Engineer: The target is a bacterial glutaredoxin-like protein of the YruB family: MEKVVVYSSDTCPYCVAAKDFLKENKVDFVEKNVTTDTEARNELIEKGYRGVPVIVVGDEEIVGFDKPRLESLLNL

The starting antibody Fv, numbered sequentially along each chain, is: VH: QVQLQESGPGLVKPSQTLSLTCSFSGFSLSTNLVGIGWIRQPSGKGLEWLAHILSVDYKYYNPSLKSRLTISKDTSKNQVSLKITSVTAADTAVYFCAHINFVHNHFEYWGQGTLVTVSS VL: DIQMTQSTSSLSASVGDRVTITCRASQSVLDDLNWYQQKPGKAVKLLIYYADELQSGVPSRFSGSGSGTDYTLTISSLQQEDFATYFCQQAEKYPLTFGQGTKLEIK

The two are predicted to dock like this:
């Protein structure tokens, strides 16, 4: 299973939906909350993104909760 | 073209339930990172966020009114509804619905607003 | 809750003036700050999102700046159609909250 990272914030409804989806499918992930974690915010900016969620699956970066693409990448 | 239009009763008696409908076109609630929110403005006063809803059944309410608010959607009609129970004169306001872009949590497009007066 | 304060409730200026409107948050909002324009009888219009991003279709004379707790909306050369009330709104923390508004009156 590819490593999964979820960049999130405290006011991100689609981040909640994405995390719930991953948990329901028993996919382990690391959460990086840009509201409380300055390093996470800087990482997101360096990647060229200005919003959340950003979901990283291995080498792939998904902007938003793109459920069909996430299902494909995770073989779900 | 994104368009939103509020409809409501105009006049509601105290203690009754206020029901509002937002009819929209030019986008679908099935679209990633969008939603519909409700904001109100009492006469001569500022804006107060009430609630919003996502394409999935995730709903968020202003904690100060949470016990009185219910937001719901009807995808077959492209409508979002808001109910406010046990209204008082303090609920008299112009009510707006708005398209929310959750990439940066902003209210991108708004309806014209509908006035609701709570009076005996 | 994050309180948003617009210290000036009303501001008068002339066509062609450079105008700044300020907004202060009770705690840092990490650039999750939006600006809106409200005119009587019209839908509210988004001007600026994420502190400094100009919404599509908004004239380039509008700009946003600031960070942390202190944000500004600038109109570089005021036009007749800019007579309106301007609100800031934070999106960093629920509940989403708005400033009380600044009414811009044209002399």
């Amino acid at each position: 299973m590819e490593k999964v990272v979820v960049y999130s914030s405290d006011t991100c409804p689609y981040c909640v939906a994405a995390k719930d989806f991953l948990k329901e499918n028993k996919v382990d992930f690391v959460e990086k909350n840009v509201t409380t974690d300055t390093e996470a915010r800087n990482e997101l900016i360096e990647k060229g993104y200005r919003g959340v969620p950003v979901i990283v699956v291995g080498d792939e970066e998904i902007v938003g909760f793109d459920k069909p693409r996430l299902e494909s990448l995770l073989n779900l | 073209q994104v368009q939103l239009q509020e409809s409501g009763p105009g006049l509601v008696k105290p203690s009754q339930t206020l029901s509002l409908t937002c009819s929209f076109s030019g986008f679908s609630l099935s679209t990633n990172l969008v939603g519909i929110g409700w904001i109100r403005q009492p006469s001569g006063k500022g804006l107060e966020w009430l609630a919003h809803i996502l394409s999935v059944d995730y709903k968020y309410y202003n904690p100060s009114l949470k016990s009185r608010l219910t937001i719901s959607k009807d995808t077959s009609k492209n409508q979002v509804s808001l109910k406010i129970t046990s209204v008082t004169a303090a609920d008299t306001a112009v009510y707006f619905c708005a398209h929310i872009n959750f990439v940066h949590n902003h209210f991108e497009y708004w309806g014209q607003g509908t006035l609701v007066t709570v009076s005996s | 809750d994050i309180q948003m304060t617009q210290s000036t409730s009303s501001l008068s200026a002339s066509v062609g003036d450079r105008v700044t409107i300020t907004c202060r948050a009770s705690q840092s909002v990490l650039d999750d700050l939006n600006w809106y324009q409200q005119k009587p009888g019209k839908a509210v219009k988004l001007l600026i999102y994420y502190a400094d991003e100009l919404q599509s279709g908004v004239p380039s004379r509008f700009s946003g700046s600031g960070s942390g707790t202190d944000y500004t909306l600038t109109i570089s050369s005021l036009q007749q159609e800019d007579f309106a009330t301007y609100f800031c709104q934070q999106a960093e923390k629920y509940p989403l909250t708005f400033g009380q508004g600044t009414k811009l009156e044209i002399k």

Analyst: Every structure and binding effect we discuss is computed rather than measured.

Engineer: What does light Leu96Tyr do? That CDR-L3 leucine has no lasting contact with the target.

Analyst: It is predicted to be helpful, and becomes the running best. The tyrosine has no lasting contact either. Elsewhere, heavy Asn32 gains a hydrogen bond to the backbone of target Val63 while light Tyr50 loses one to target Arg41, so the contacts offer no clear explanation.

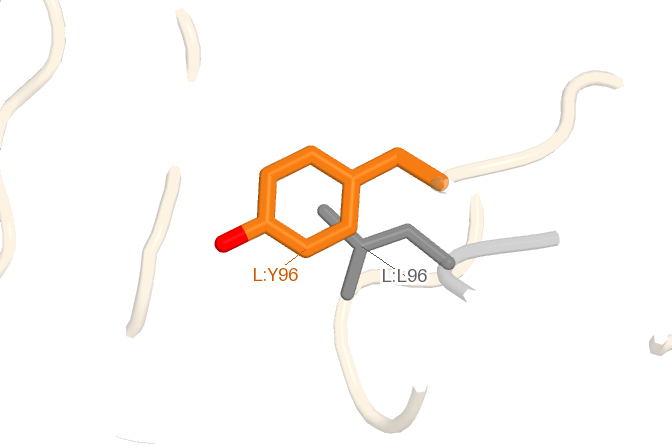
Light Leu96Tyr is shown with the old side chain gray and the new one orange, and no target residue, blue in other close-ups, near enough to draw. Each close-up shows one of several predicted models, with close polar atoms joined by dashes; some don't hold up in repeat predictions, and the text doesn't count them.

Engineer: And heavy Asn32Tyr/Tyr58Leu? Asn32 in CDR-H1 hydrogen-bonds to the target backbone at Val63 and Phe65, while Tyr58 in CDR-H2 touches target Ala17 and bonds to Asp20.

Analyst: The pair is expected to hurt badly, and no reliable bound arrangement emerges. Losing those hydrogen bonds may matter, but neither mutation can be blamed individually.

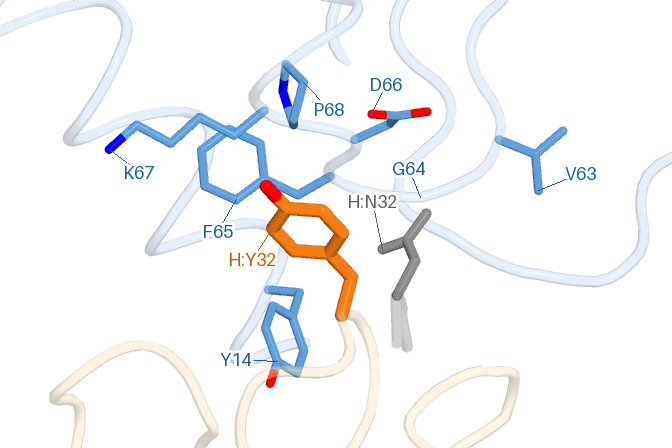
Heavy Asn32Tyr is shown beside target Tyr14, Val63, Gly64 and Phe65.

Engineer: Heavy Val103 in CDR-H3 rests against target Arg50. What about Val103Phe?

Analyst: The modelled interaction gets stronger, and the mutation is carried forward. The phenylalanine lies against target Gly51, Val52, Val54 and Val63, and its backbone hydrogen-bonds with that of Val52. The larger ring probably reaches a hydrophobic patch that valine cannot.

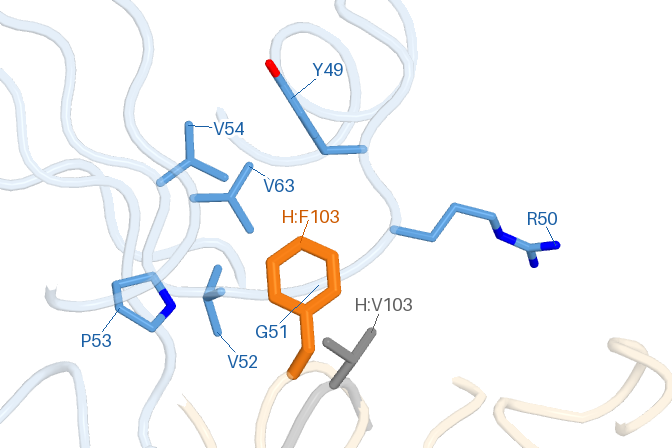
Heavy Val103Phe is shown with target Arg50, Gly51, Val52, Val54 and Val63.

Engineer: How does heavy Tyr60Glu/Phe102His/Phe103Ser fare? Tyr60 touches target Pro13, Phe102 touches target Pro13 and Tyr14, and Phe103 covers that valine patch.

Analyst: It is predicted to be very harmful. The antibody can no longer be placed with confidence. Swapping these rings for more polar side chains plausibly removes too much hydrophobic packing, though their shares cannot be separated.

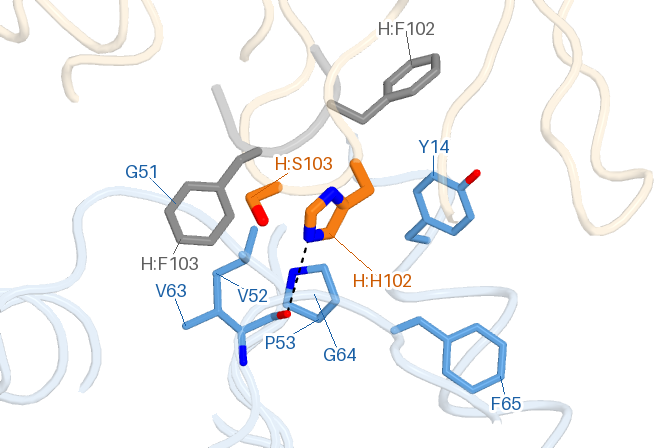
Heavy Phe102His/Phe103Ser is shown near target Tyr14, Gly51, Val52 and Val63.

Engineer: What about heavy Leu33Gly in CDR-H1, where the leucine sits against target Tyr14 and Gly64?

Analyst: That is expected to hurt. Glycine only grazes target Tyr14, and neighbouring heavy Asn32 loses its packing against target Gly64. Removing the side chain likely leaves a gap and may loosen the loop.

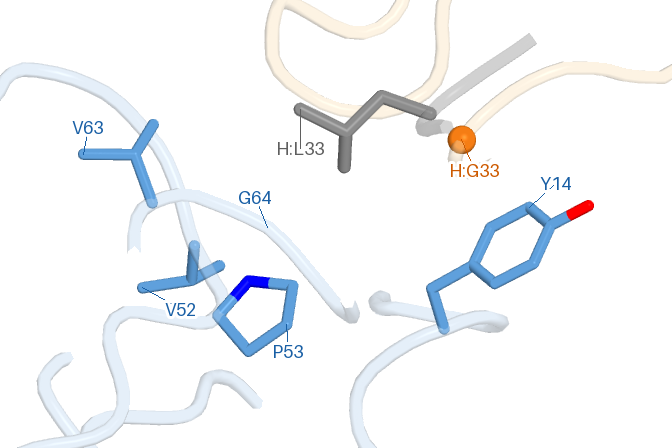
Heavy Leu33Gly is shown with target Tyr14, Pro53 and Gly64.

Engineer: Take heavy Ser55Met/Phe103Asn. Ser55 hydrogen-bonds to target Tyr14 through both backbone and side chain, and Phe103 lies on the target's valines.

Analyst: The modelled interaction weakens. Methionine keeps only the backbone bond, while asparagine merely brushes target Arg50 and Gly51. Both the missing hydroxyl and the uncovered hydrophobic patch could contribute.

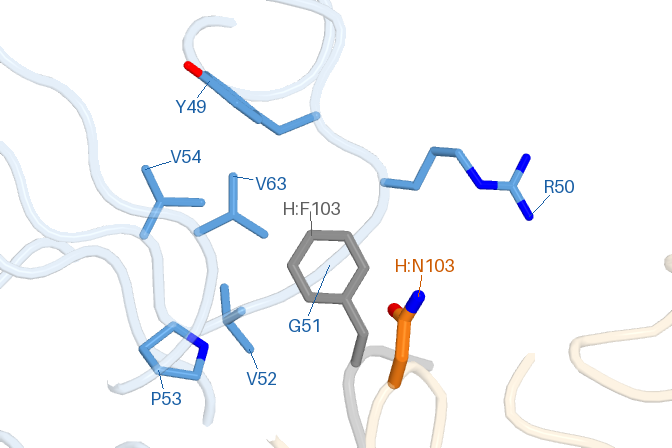
Heavy Phe103Asn is shown beside target Arg50, Gly51, Val52, Val54 and Val63.

Engineer: What happens with heavy Phe102Trp, at the ring that meets target Pro13 and Tyr14?

Analyst: The modelled interaction gets much weaker. Yet tryptophan keeps those contacts, reaches target Thr11 and Cys12, and hydrogen-bonds to the backbone of target Val52. Its own contacts do not explain the result. Perhaps the ring is too bulky to fit without shifting the surrounding loops.

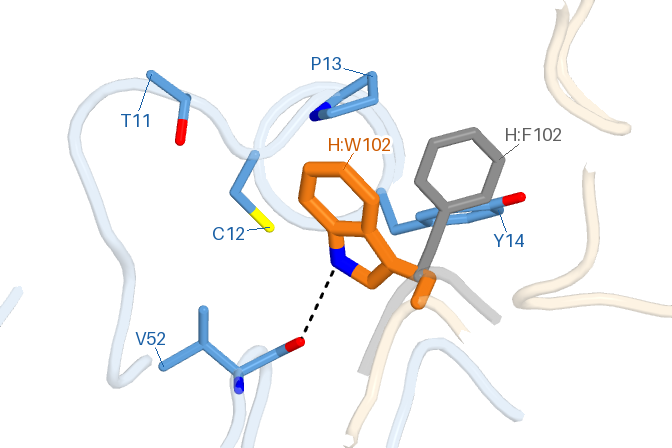
Heavy Phe102Trp is shown with target Thr11, Cys12, Pro13, Tyr14 and Val52.

Engineer: And heavy Val34Ala/Tyr60Asp/Phe102His? The Val34 backbone bonds to target Tyr14, and the two rings together cover target Pro13 and Tyr14.

Analyst: This trial is expected to hurt greatly, and it yields no trustworthy pose. As before, an acid at heavy 60 accompanies histidine at heavy 102, suggesting that the surface around target Pro13 prefers less polar partners. Neither mutation is isolated, however.

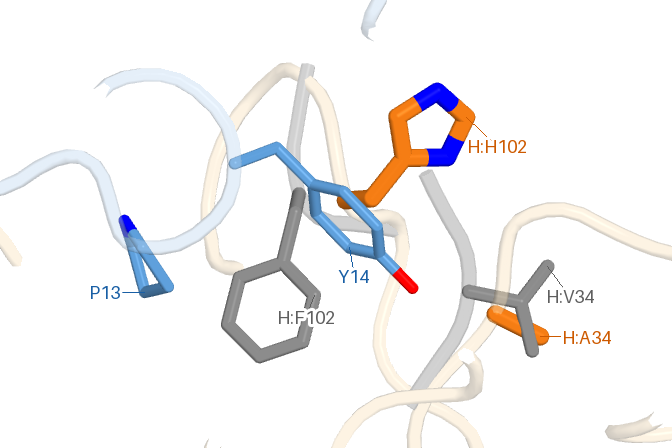
Heavy Val34Ala/Phe102His is laid onto the earlier design's pose beside target Pro13 and Tyr14.

Engineer: Light Leu30 in CDR-L1 leans on target Thr35, and its backbone bonds to target Arg41. What does Leu30Tyr do?

Analyst: It is predicted to be harmful. The tyrosine lies against target Arg41 and gives up both original contacts. Light Glu92 gains a salt bridge to that arginine, apparently too little to compensate.

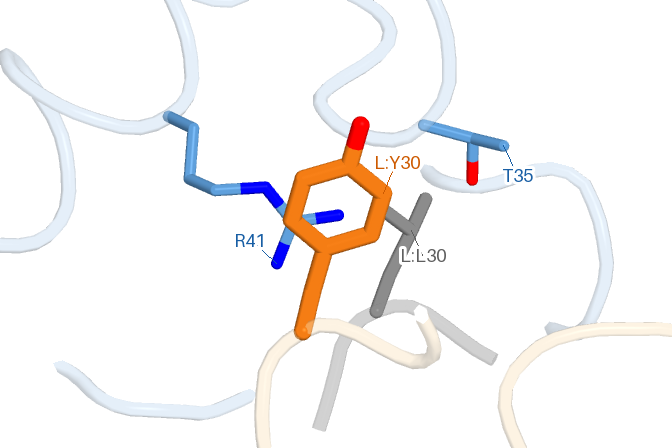
Light Leu30Tyr is shown with target Thr35 and Arg41.

Engineer: Consider heavy Phe103Leu with light Leu30Trp/Glu92Asn. The first two positions touch the target's valine patch and Thr35, respectively. Light Glu92 bonds through its backbone to target Thr11 and sits near the like-charged target Asp10.

Analyst: Together they are predicted to be very harmful. Heavy Leu103 retains only target Gly51, losing the valines and the backbone pairing. Light Trp30 bonds to target Thr35 and Arg41, and light Asn92 keeps the backbone bond. The vacated patch is a plausible cause, though the light mutations may contribute.

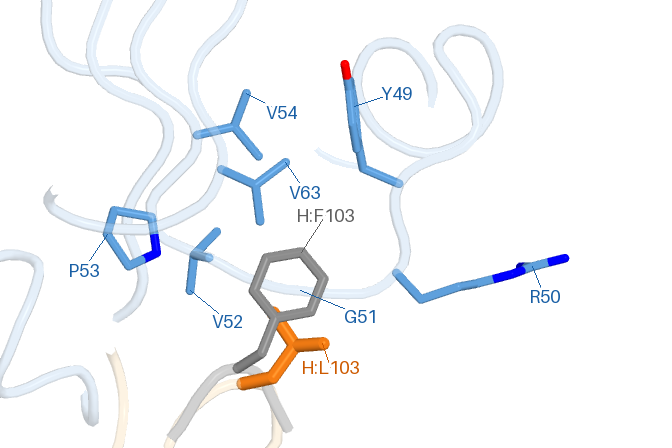
Heavy Phe103Leu is shown near target Gly51, Val52, Val54 and Val63.

Engineer: How about heavy Val56Ile/Phe102Leu? Val56 in CDR-H2 only skims target Tyr14 and Ala17, while Phe102 rests on target Pro13 and Tyr14.

Analyst: The pair is expected to help, and both join the running best. Each new side chain packs against target Tyr14, while heavy Tyr58 trades target Ala17 and Asp20 for Pro13. Isoleucine's extra carbon may improve the fit against the tyrosine, but the credit belongs to the pair.

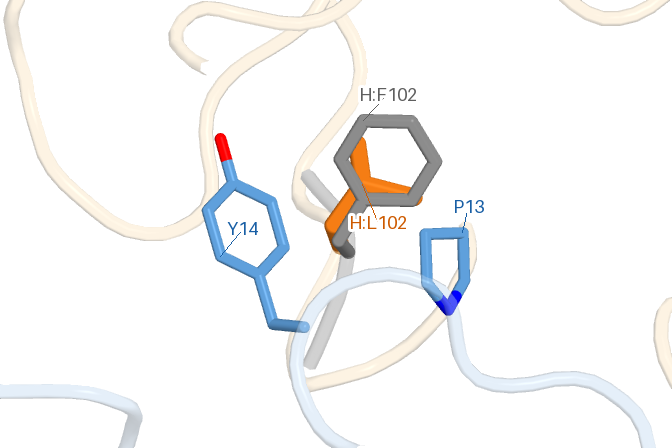
Heavy Phe102Leu is shown beside target Pro13 and Tyr14.

Engineer: What does light Glu92Asn do alone? The glutamate's backbone still bonds to target Thr11.

Analyst: It is predicted to be harmless, with no real gain, so glutamate stays. Asparagine makes only glancing contact with target Asp10, Thr11 and Thr35. That suggests neither the charge nor the backbone bond is decisive here.

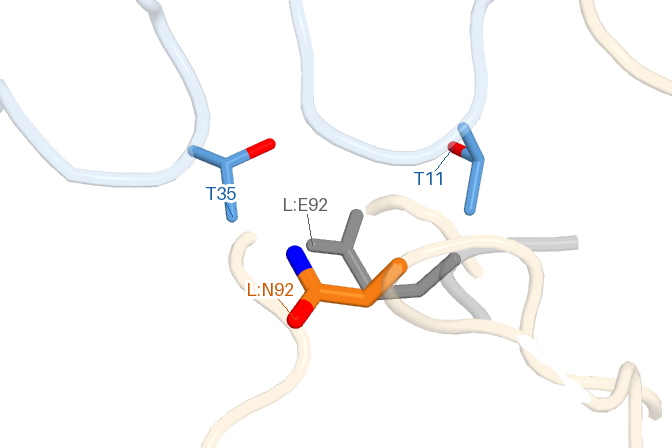
Light Glu92Asn is shown with target Thr11 and Thr35.

Engineer: And heavy Leu33Ile/Tyr58Leu with light Lys93Leu? Leu33 touches target Tyr14 and Gly64, Tyr58 touches target Pro13 and Val16, and Lys93 hardly reaches target Thr11.

Analyst: The modelled interaction gets weaker. Contacts at heavy 33 and light 93 are much as before, but heavy Leu58 only grazes target Pro13. Losing the tyrosine's reach is the likeliest reason, although no trial changes it alone.

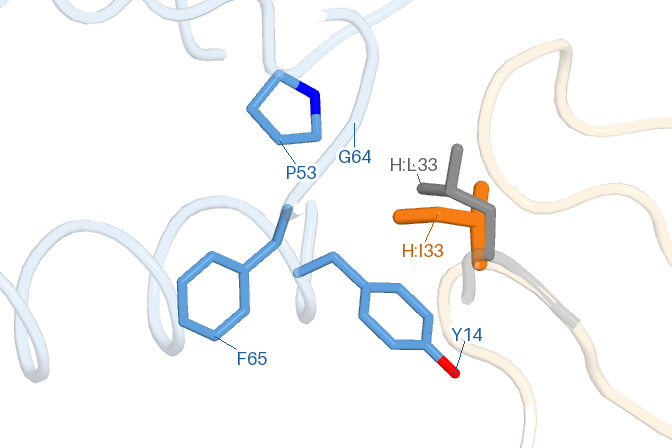
Heavy Leu33Ile is shown with target Tyr14, Pro53, Gly64 and Phe65.

Engineer: What about heavy Leu54Ala/Leu102Phe with light Tyr96Leu? Leu54 in CDR-H2 contacts target Pro13 and Tyr14, Leu102 contacts target Tyr14, and Tyr96 has no stable target partner.

Analyst: This is predicted to be helpful and becomes the running best, returning heavy 102 and light 96 to their starting residues. Heavy Ala54 and Phe102 both meet target Pro13 and Tyr14, heavy Tyr58 regains target Ala17 and Asp20, and light Leu96 just brushes target Thr11. The smaller alanine may let the loops settle around the phenylalanine, but no single mutation can claim the gain.

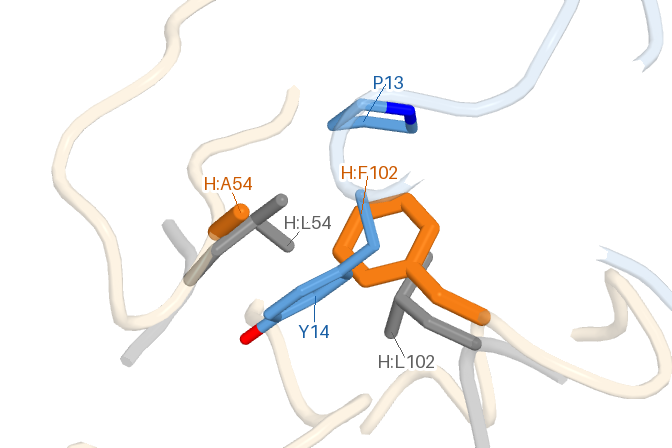
Heavy Leu54Ala/Leu102Phe is shown beside target Pro13 and Tyr14.

Engineer: How does heavy Ile56Asn/Asn105Pro compare? Ile56 lies against target Tyr14, and Asn105 in CDR-H3 hydrogen-bonds to target Thr11.

Analyst: It is expected to hurt. Heavy Asn56 holds no persistent contact, and heavy Pro105 touches target Thr11 without the hydrogen bond. Either loss could matter, as could proline's constraint on the loop.

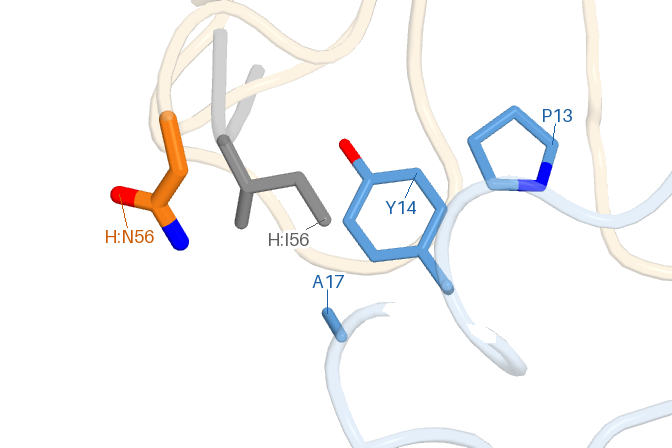
Heavy Ile56Asn is shown with target Pro13, Tyr14 and Ala17.

Engineer: Which design ranks best overall?

Analyst: The one differing from the start by heavy Leu54Ala/Val56Ile/Val103Phe. Its modelled interaction is far stronger than the start's, and its interface is confidently predicted. Its sequence is: VH: QVQLQESGPGLVKPSQTLSLTCSFSGFSLSTNLVGIGWIRQPSGKGLEWLAHIASIDYKYYNPSLKSRLTISKDTSKNQVSLKITSVTAADTAVYFCAHINFFHNHFEYWGQGTLVTVSS VL: DIQMTQSTSSLSASVGDRVTITCRASQSVLDDLNWYQQKPGKAVKLLIYYADELQSGVPSRFSGSGSGTDYTLTISSLQQEDFATYFCQQAEKYPLTFGQGTKLEIK

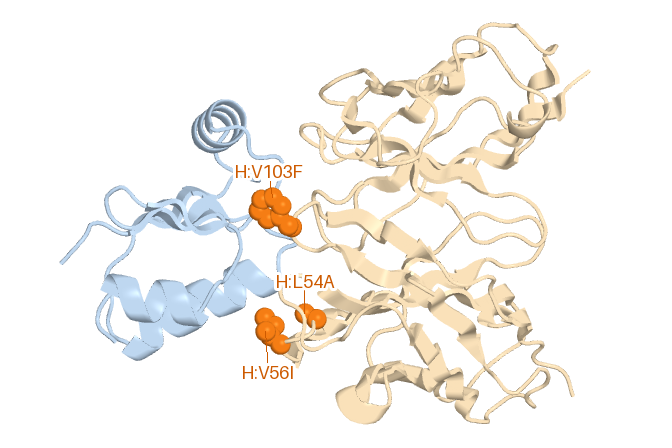
The whole final complex is shown with the target pale blue, the binder pale orange and the heavy Leu54Ala/Val56Ile/Val103Phe side chains as orange spheres.

Engineer: So what does this target want from a binder?

Analyst: The predictions favor well-fitted hydrophobic packing in two places. The target's Val52, Val54 and Val63 patch suits phenylalanine at heavy 103. Target Pro13 and Tyr14 suit a surround of heavy Leu33, a small Ala54, an aliphatic Ile56, and the rings of Tyr60 and Phe102.

The favored design adds polar contacts around that core. Heavy Asn32 hydrogen-bonds to the backbone of target Phe65, and heavy Ser55, Tyr58 and Asn105 bond to target Tyr14, Asp20 and Thr11, respectively. The acids light Asp31 and Glu53 pair with target Arg41 and Arg50, though no trial varies them.

The predictions disfavor glycine at heavy 33, tryptophan at heavy 102 and tyrosine at light 30. With less certainty, because the mutations come in groups, they also disfavor smaller or polar residues at heavy 103, leucine at heavy 58, and an acid at heavy 60 alongside histidine at heavy 102.